Nanobody variants against an HTH domain-containing protein

The target is an HTH domain-containing protein from Bacillales, possibly a single domain of it.

Target sequence: MSKIIFTEFQQKQLEANPNVLKVSDRSITYSPAFKVAAVKENLNGKGPYQIFTEHGFDVSIIGEKKPKQCVKRWRDTFQKYGE

Starting nanobody, numbered sequentially along the chain: EVQLVESGGGVVQPGGSLRLSCAASGFTYDDYKDYWYRQAAGIERELIASISESGNTWYVDSVKGRFTISRDNSENTMYLQMNSLRAEDTGLYYCARIVITEEIEGSFSEGAGLYWGQGTLVTVSS

Here is the predicted structure of the unmutated complex.
Amino acid sequence: MSKIIFTEFQQKQLEANPNVLKVSDRSITYSPAFKVAAVKENLNGKGPYQIFTEHGFDVSIIGEKKPKQCVKRWRDTFQKYGE
Amino acid sequence: EVQLVESGGGVVQPGGSLRLSCAASGFTYDDYKDYWYRQAAGIERELIASISESGNTWYVDSVKGRFTISRDNSENTMYLQMNSLRAEDTGLYYCARIVITEEIEGSFSEGAGLYWGQGTLVTVSS
Repeated sequence: MSKIIFTEFQQKQLEANPNVLKVSDRSITYSPAFKVAAVKENLNGKGPYQIFTEHGFDVSIIGEKKPKQCVKRWRDTFQKYGE
Repeated sequence: EVQLVESGGGVVQPGGSLRLSCAASGFTYDDYKDYWYRQAAGIERELIASISESGNTWYVDSVKGRFTISRDNSENTMYLQMNSLRAEDTGLYYCARIVITEEIEGSFSEGAGLYWGQGTLVTVSS
């Protein structure tokens, strides 16, 4: 679990991303469409880092391990319950 | 009964300008994010711009510097100012709104909280 705290500037950058619905100083709410896309792309062979960078995320801001953590969590939920 | 209604489409020459409007009505939630999409014939809908509740904007590269998204909360209306129009900008333009609730934060449904307008046609003809 990441303890990253986002600056106001970082929050504005994240909030501009169309895949981000809300951002606080310590959390991001991702759109359902992005979560589904990320899981489908990952199941089709794309790595978590590539998925996030291709969708406009700067991993130095959100944390270098965040893409892997998110995609794993979302994939586990998606495969268990589906869409 | 929520509703989004686009207007302002029309025929314009290359290099011209248009301003699209998206009037929102019936929405009662404070948390949302707004989008403009376009669809040329035979092509899937393309996201071209977004604006967050706090006014932070994003644009796809093909329209960056030419299109400006904005919102007037007092009129419940979102706008797309389109300058320097090109033939490839021709298509149906849709506004969309995603309403952000606790249910959406746990959702894996692509359409969760998402509302669409009917579209307004933009034709850029030489």

Every structure and effect on binding described here is computed, not measured.

Round 1 changes the binder's S to H at position 54 and W to L at position 58. The pair is worth a look, because it sharply impairs predicted binding. In the starting design, these CDR2 residues form a hydrogen bond to target E15 and rest against target P18, respectively. The variant cannot be placed reliably on the target. Losing the broad ring against proline may contribute, but the two changes cannot be separated. The starting design remains the baseline.

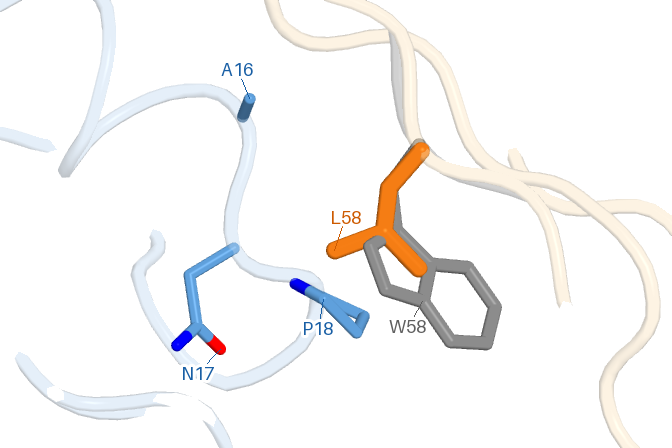
W to L at position 58, overlaid on the earlier pose, with the old side chain gray, the new one orange and target A16, N17 and P18 blue. Each close-up shows one of several predicted models, with close polar atoms joined by dashes; only those that persist from model to model count as bonds in the text.

Round 2, in summary: D to Y at position 31 and S to T at position 54, with predicted binding moving steeply downward. Binder D31, in CDR1, forms a salt bridge with target K22, which neutral tyrosine cannot replace. Threonine keeps a hydroxyl but adds a branch beside target E15. Either could be costly, though the variant's pose is too uncertain to tell. Neither is kept.

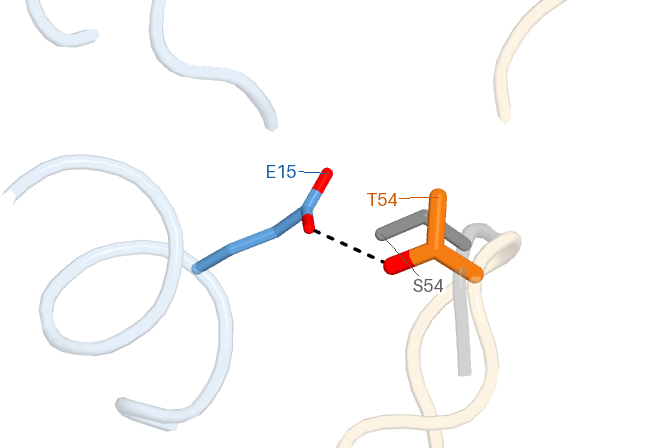
S to T at position 54, beside target E15.

Were the binder to take on round 3's W to I at position 58 and F to R at position 108, the result would be a large predicted loss of binding. Binder F108, in CDR3, nestles among target K35, V36, W74, T77, F78 and E83. Charged arginine probably suits this largely nonpolar patch poorly, while isoleucine removes the ring facing target P18. No dependable pose emerges, and the baseline stands.

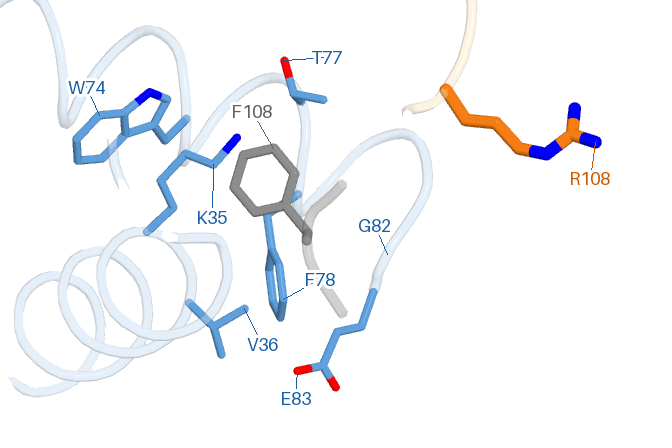
F to R at position 108, overlaid on the earlier pose, near target K35, V36, W74, T77 and F78.

Round 4, S to R at position 54 with E to V at position 110, merits attention because it improves predicted binding. Where serine offers a hydrogen bond, binder R54 lies along target E15, forms a salt bridge with it and reaches the backbone of target V23. In CDR3, E110 touches target V36 but sits near the similarly negative E83, whereas V110 contacts target A33. Added attraction and relieved repulsion are both plausible causes. Both changes enter the baseline.

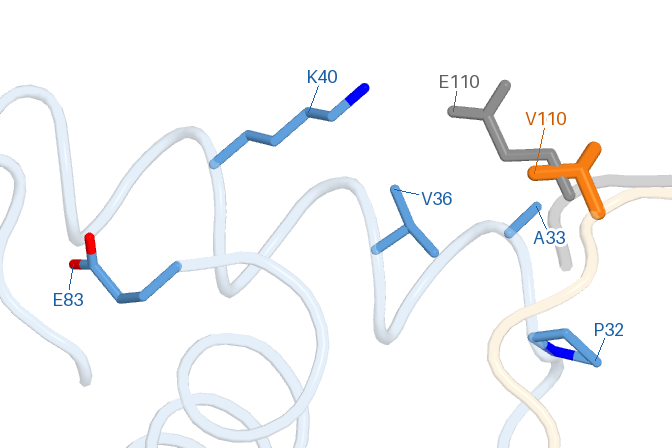
E to V at position 110, with target A33, V36 and E83.

Round 5, in brief: I to V at position 104 and S to G at position 107, and the predicted direction of binding is sharply downward. Both original CDR3 residues make backbone hydrogen bonds with target K35, and I104 also covers target L21 and P32. A shorter side chain and a flexible glycine may loosen the loop, but there is no trustworthy pose to confirm this. Both are dropped.

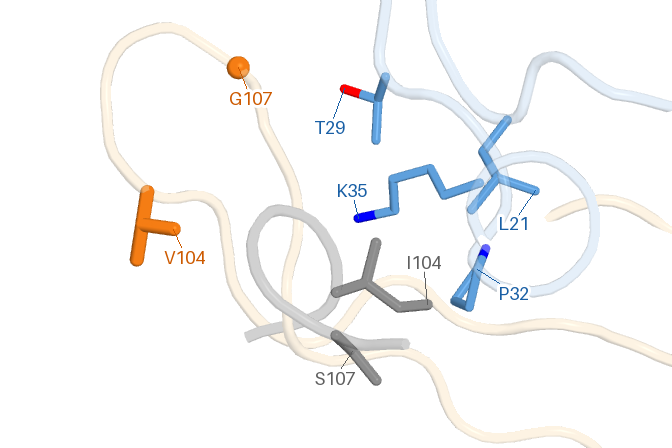
I to V at position 104 and S to G at position 107, overlaid on the earlier pose, with target L21, P32 and K35.

Were the binder to adopt R to S at position 54 and W to Y at position 58, as in round 6, binding would be expected to weaken. Binder S54 hydrogen-bonds to target E15, but the salt bridge and the bond to target V23 disappear, and binder S52 stops resting against E15. Binder Y58 still meets target P18, so the contacts point toward the missing arginine without isolating it. The baseline keeps R54 and W58.

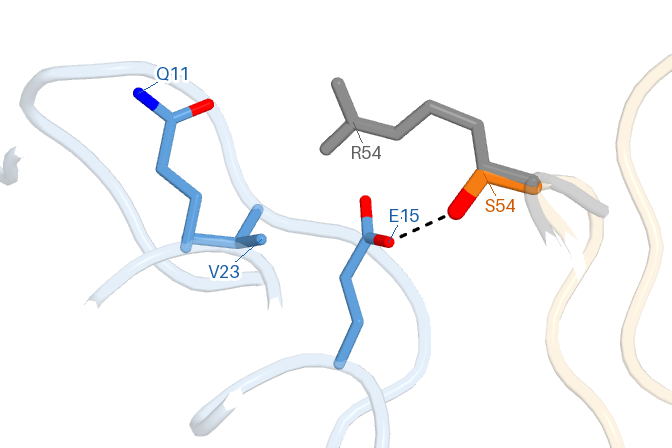
R to S at position 54, with target Q11, E15 and V23.

Round 7, D to A at position 31 with F to G at position 108, is worth noting because it greatly weakens modelled binding. Alanine gives up the salt bridge and only grazes target K22. Glycine makes a backbone hydrogen bond with target K35 but has no side chain to fill the patch around W74 and F78. The pose shifts and binder V110 meets target T29, consistent with a loss of anchoring. The baseline holds.

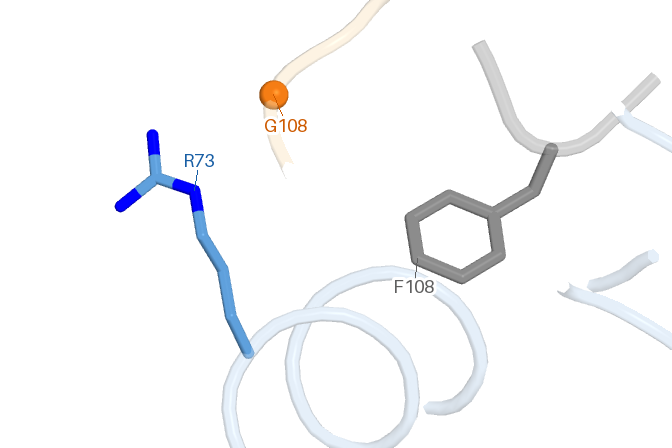
F to G at position 108, with the old binder overlaid on the new pose and target R73 drawn.

Round 8, in summary: F to L at position 108 and V to P at position 110, with essentially no movement in predicted binding. Binder L108 loses target W74 but retains K35, V36, T77 and F78, while binder P110 touches target V36 as well as A33. Leucine may be an adequate hydrophobic substitute, or a loss and a gain may cancel. Neither is carried forward.

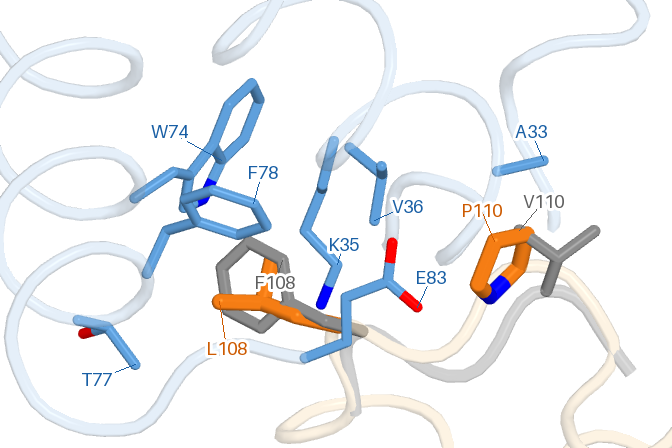
F to L at position 108 and V to P at position 110, with target A33, V36, W74 and F78.

Were the binder to carry round 9's S to W at position 52 and R to F at position 54, predicted binding would fall steeply. Both baseline residues engage target E15, through a hydrogen bond and a salt bridge respectively. Bulky aromatics probably crowd this carboxylate and deprive it of good polar partners, although the variant's placement is unresolved. The baseline is unchanged.

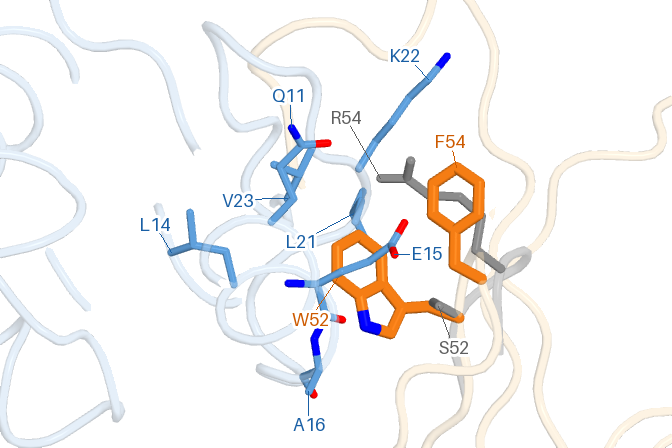
S to W at position 52 and R to F at position 54, overlaid on the earlier pose, around target Q11, E15 and V23.

Round 10, I to T at position 104 with V to P at position 110, deserves a look because it strengthens predicted binding. Binder T104 keeps target P32 but gives up L21 and the backbone bond with K35. Binder P110 adds target V36 to its A33 contact, and binder S107 settles against target P32. Proline may steady the loop, but it brings no net gain alongside leucine in round 8, so the credit stays with the pair. Both join the baseline.

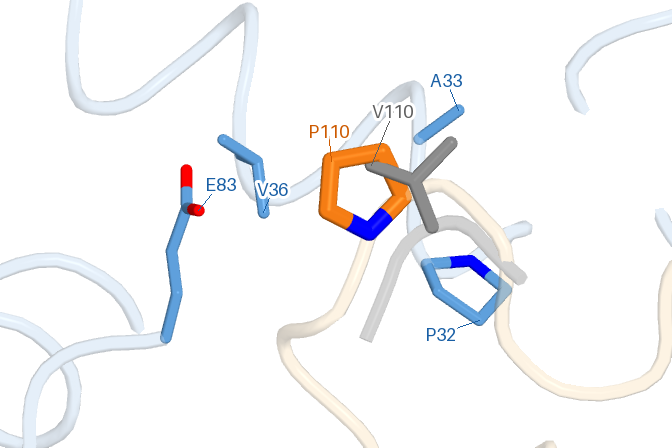
V to P at position 110, with target P32, A33 and V36.

Round 11, in brief: T to Y at position 104 and A to I at position 112, with computed binding heading sharply downward. Binder Y104 reaches target L21 as well as P32, but I112, also in CDR3, loses alanine's contact with P32. Binder I100 and E105 both let go of target K22, and E105 also leaves target T29. The extra bulk seems to disturb the wider loop. Neither change stays.

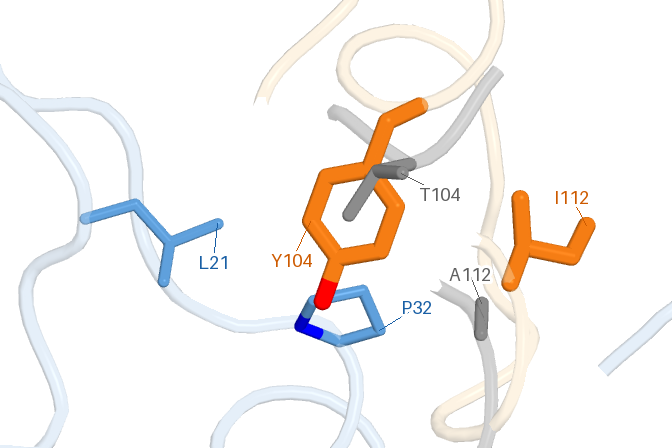
T to Y at position 104 and A to I at position 112, with target L21 and P32.

Were the binder to take on E to V at position 105 and S to N at position 109, as in round 12, the result would be a predicted improvement in binding. Binder V105 gives up a salt bridge with target K22 but preserves the contact with T29 and the backbone bond with K35. Binder N109, like serine, only brushes target P32 and V36. These contacts do not explain the gain. Both changes pass into the baseline.

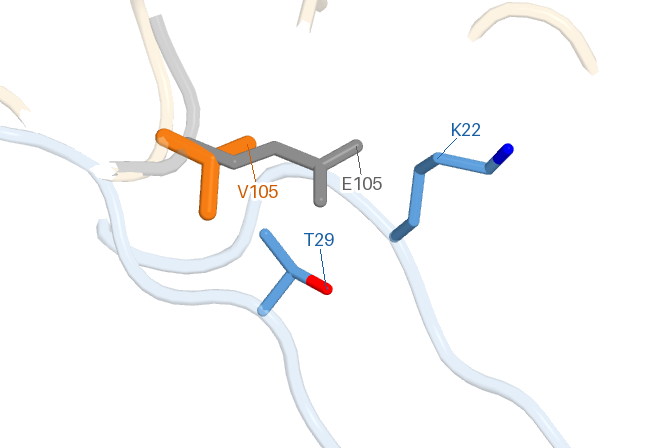
E to V at position 105, with target K22 and T29.

Round 13, I to M at position 98 with A to F at position 112, is worth a look because it impairs predicted binding. Binder M98, in CDR3, touches target L21 as isoleucine does, but F112 has no lasting contact to replace alanine's with target P32. Binder F108 gains target E83, while binder Y35 loses both its packing and its hydrogen bond to the backbone of target P18. The disturbance appears to spread to CDR1. The baseline stands.

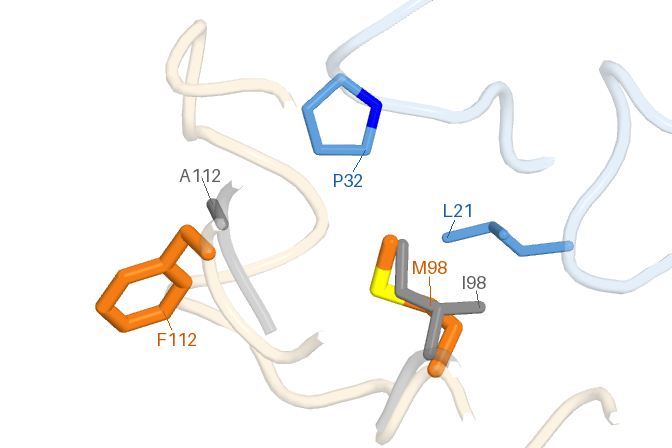
I to M at position 98 and A to F at position 112, with target L21 and P32.

Round 14, in summary: N to S at position 56 and V to E at position 105, with predicted binding about level. Binder S56, in CDR2, retains the hydrogen bond to target E15 and the contact with A16 but no longer reaches K12. Binder E105 restores the salt bridge with target K22, while binder S52 and A112 slip off target E15 and P32, respectively. The gain and losses may offset each other. The baseline keeps N56 and V105.

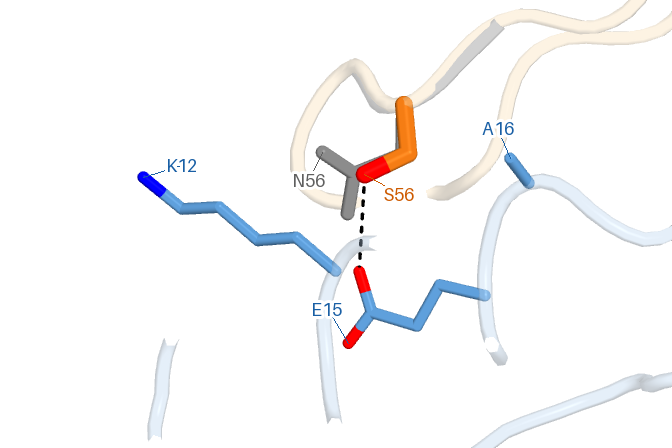
N to S at position 56, with target K12, E15 and A16.

Were the binder to adopt round 15's V to D at position 105 and F to Y at position 108, modelled binding would decline. Binder D105 loses valine's hold on target T29 and K35. Binder Y108 retains only target T77 from phenylalanine's patch, and binder A112 leaves target P32. Both changes add polarity where nonpolar side chains pack, and the cost of shedding water may explain the loss. Both are set aside.

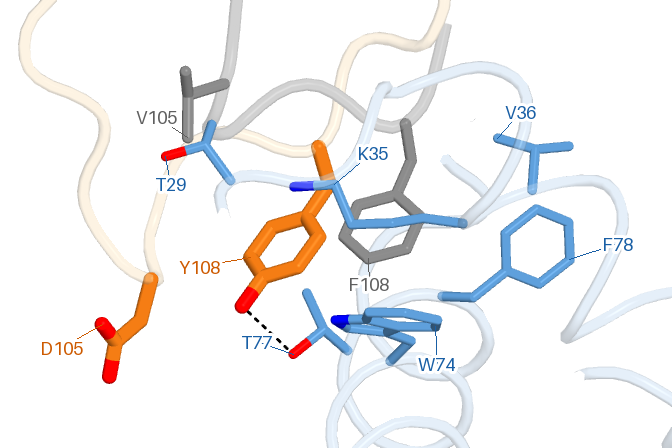
F to Y at position 108 and V to D at position 105, with target T29, K35, W74, T77 and F78.

Round 16, N to Y at position 109 with A to W at position 112, merits attention because it lowers predicted binding. Binder position 109 stays peripheral, with tyrosine just skimming target P32. Binder W112 loses alanine's contact with that proline, which suggests a poor fit for a large ring. A new hydrogen bond from binder R54 to target Q11 apparently does not compensate. The baseline holds.

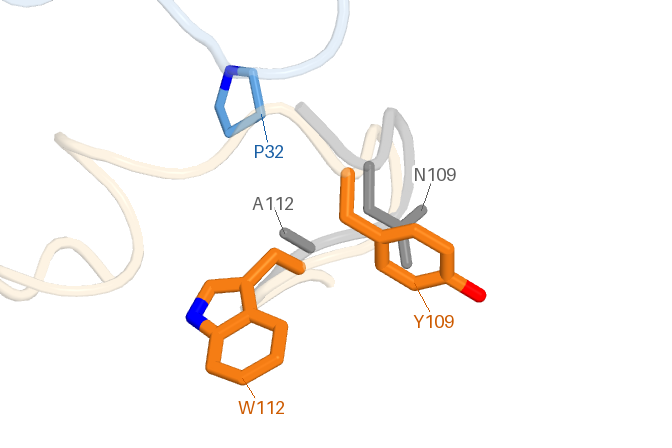
N to Y at position 109 and A to W at position 112, near target P32.

Round 17, in brief: S to T at position 50 and S to D at position 52, and the predicted direction of binding is steeply downward. Binder position 50 stays at the fringe of target A16 and P18. Binder D52, however, replaces a neutral contact with a negative charge beside target E15, making repulsion the likelier cause. Binder R54 no longer lies along E15, and binder Y35 loses target P18. Neither change is kept.

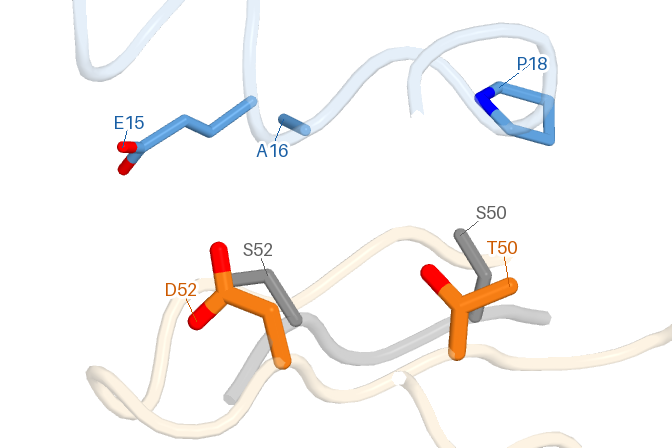
S to T at position 50 and S to D at position 52, with target E15, A16 and P18.

Were the binder to carry T to Y at position 104 and A to H at position 112, as in round 18, a loss of binding would be expected. Binder Y104 again adds target L21 to its P32 contact, while H112 fails to keep alanine's contact with P32. Every larger residue tried at 112 behaves this way, suggesting limited room, though each comes with a second change. The baseline stays.

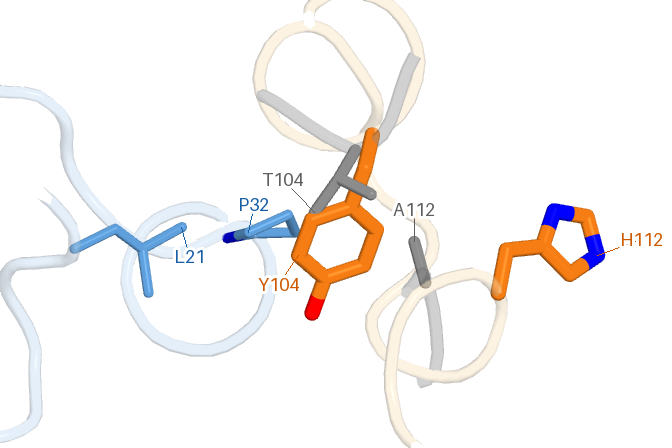
T to Y at position 104 and A to H at position 112, with target L21 and P32.

The best design overall is the baseline from round 12, with predicted binding far better than the start. It carries S to R at position 54, I to T at position 104, E to V at position 105, S to N at position 109 and E to P at position 110.

Final sequence: EVQLVESGGGVVQPGGSLRLSCAASGFTYDDYKDYWYRQAAGIERELIASISERGNTWYVDSVKGRFTISRDNSENTMYLQMNSLRAEDTGLYYCARIVITEETVGSFNPGAGLYWGQGTLVTVSS

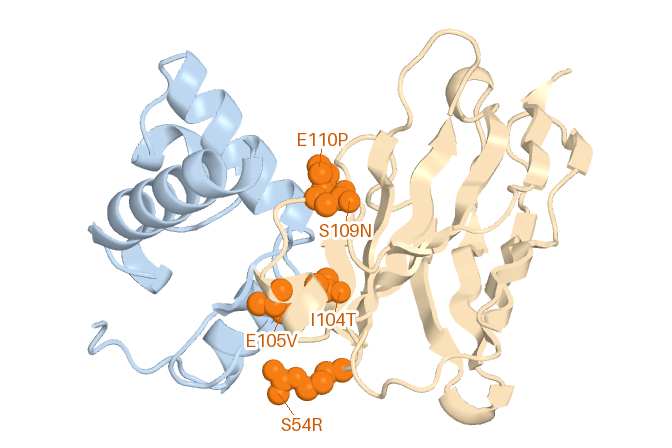
The whole final complex, with the target pale blue, the binder pale orange and side chains that differ from the start as orange spheres.

The predictions favor a binder that meets target E15 with polar and positive side chains: a small serine at 52, arginine at 54 and a hydrogen-bonding residue at 56. Nearby, binder D31 pairs with target K22, binder K33 bonds to the target backbone at E15, N17 and V20, and binder Y35, L47 and W58 surround target P18 with aromatic and aliphatic surface.

In CDR3, they favor mostly nonpolar packing. Binder I98 and I100 cover target L21, while compact T104, S107 and A112 fit around target P32. Binder V105 rests against target T29 and, like S107, makes a backbone hydrogen bond with target K35. Binder P110 lies against target A33 and V36, and phenylalanine, or perhaps leucine, at 108 fills the patch by target V36 and F78.

Because the changes come in pairs, single-position preferences remain inferences. On that footing, the predictions favor avoiding negative charge near target E15 or E83, aromatic bulk at binder positions 52 and 54, loss of the acid at 31 or the ring at 58, a polar group or glycine at 108, and bulky side chains at 112.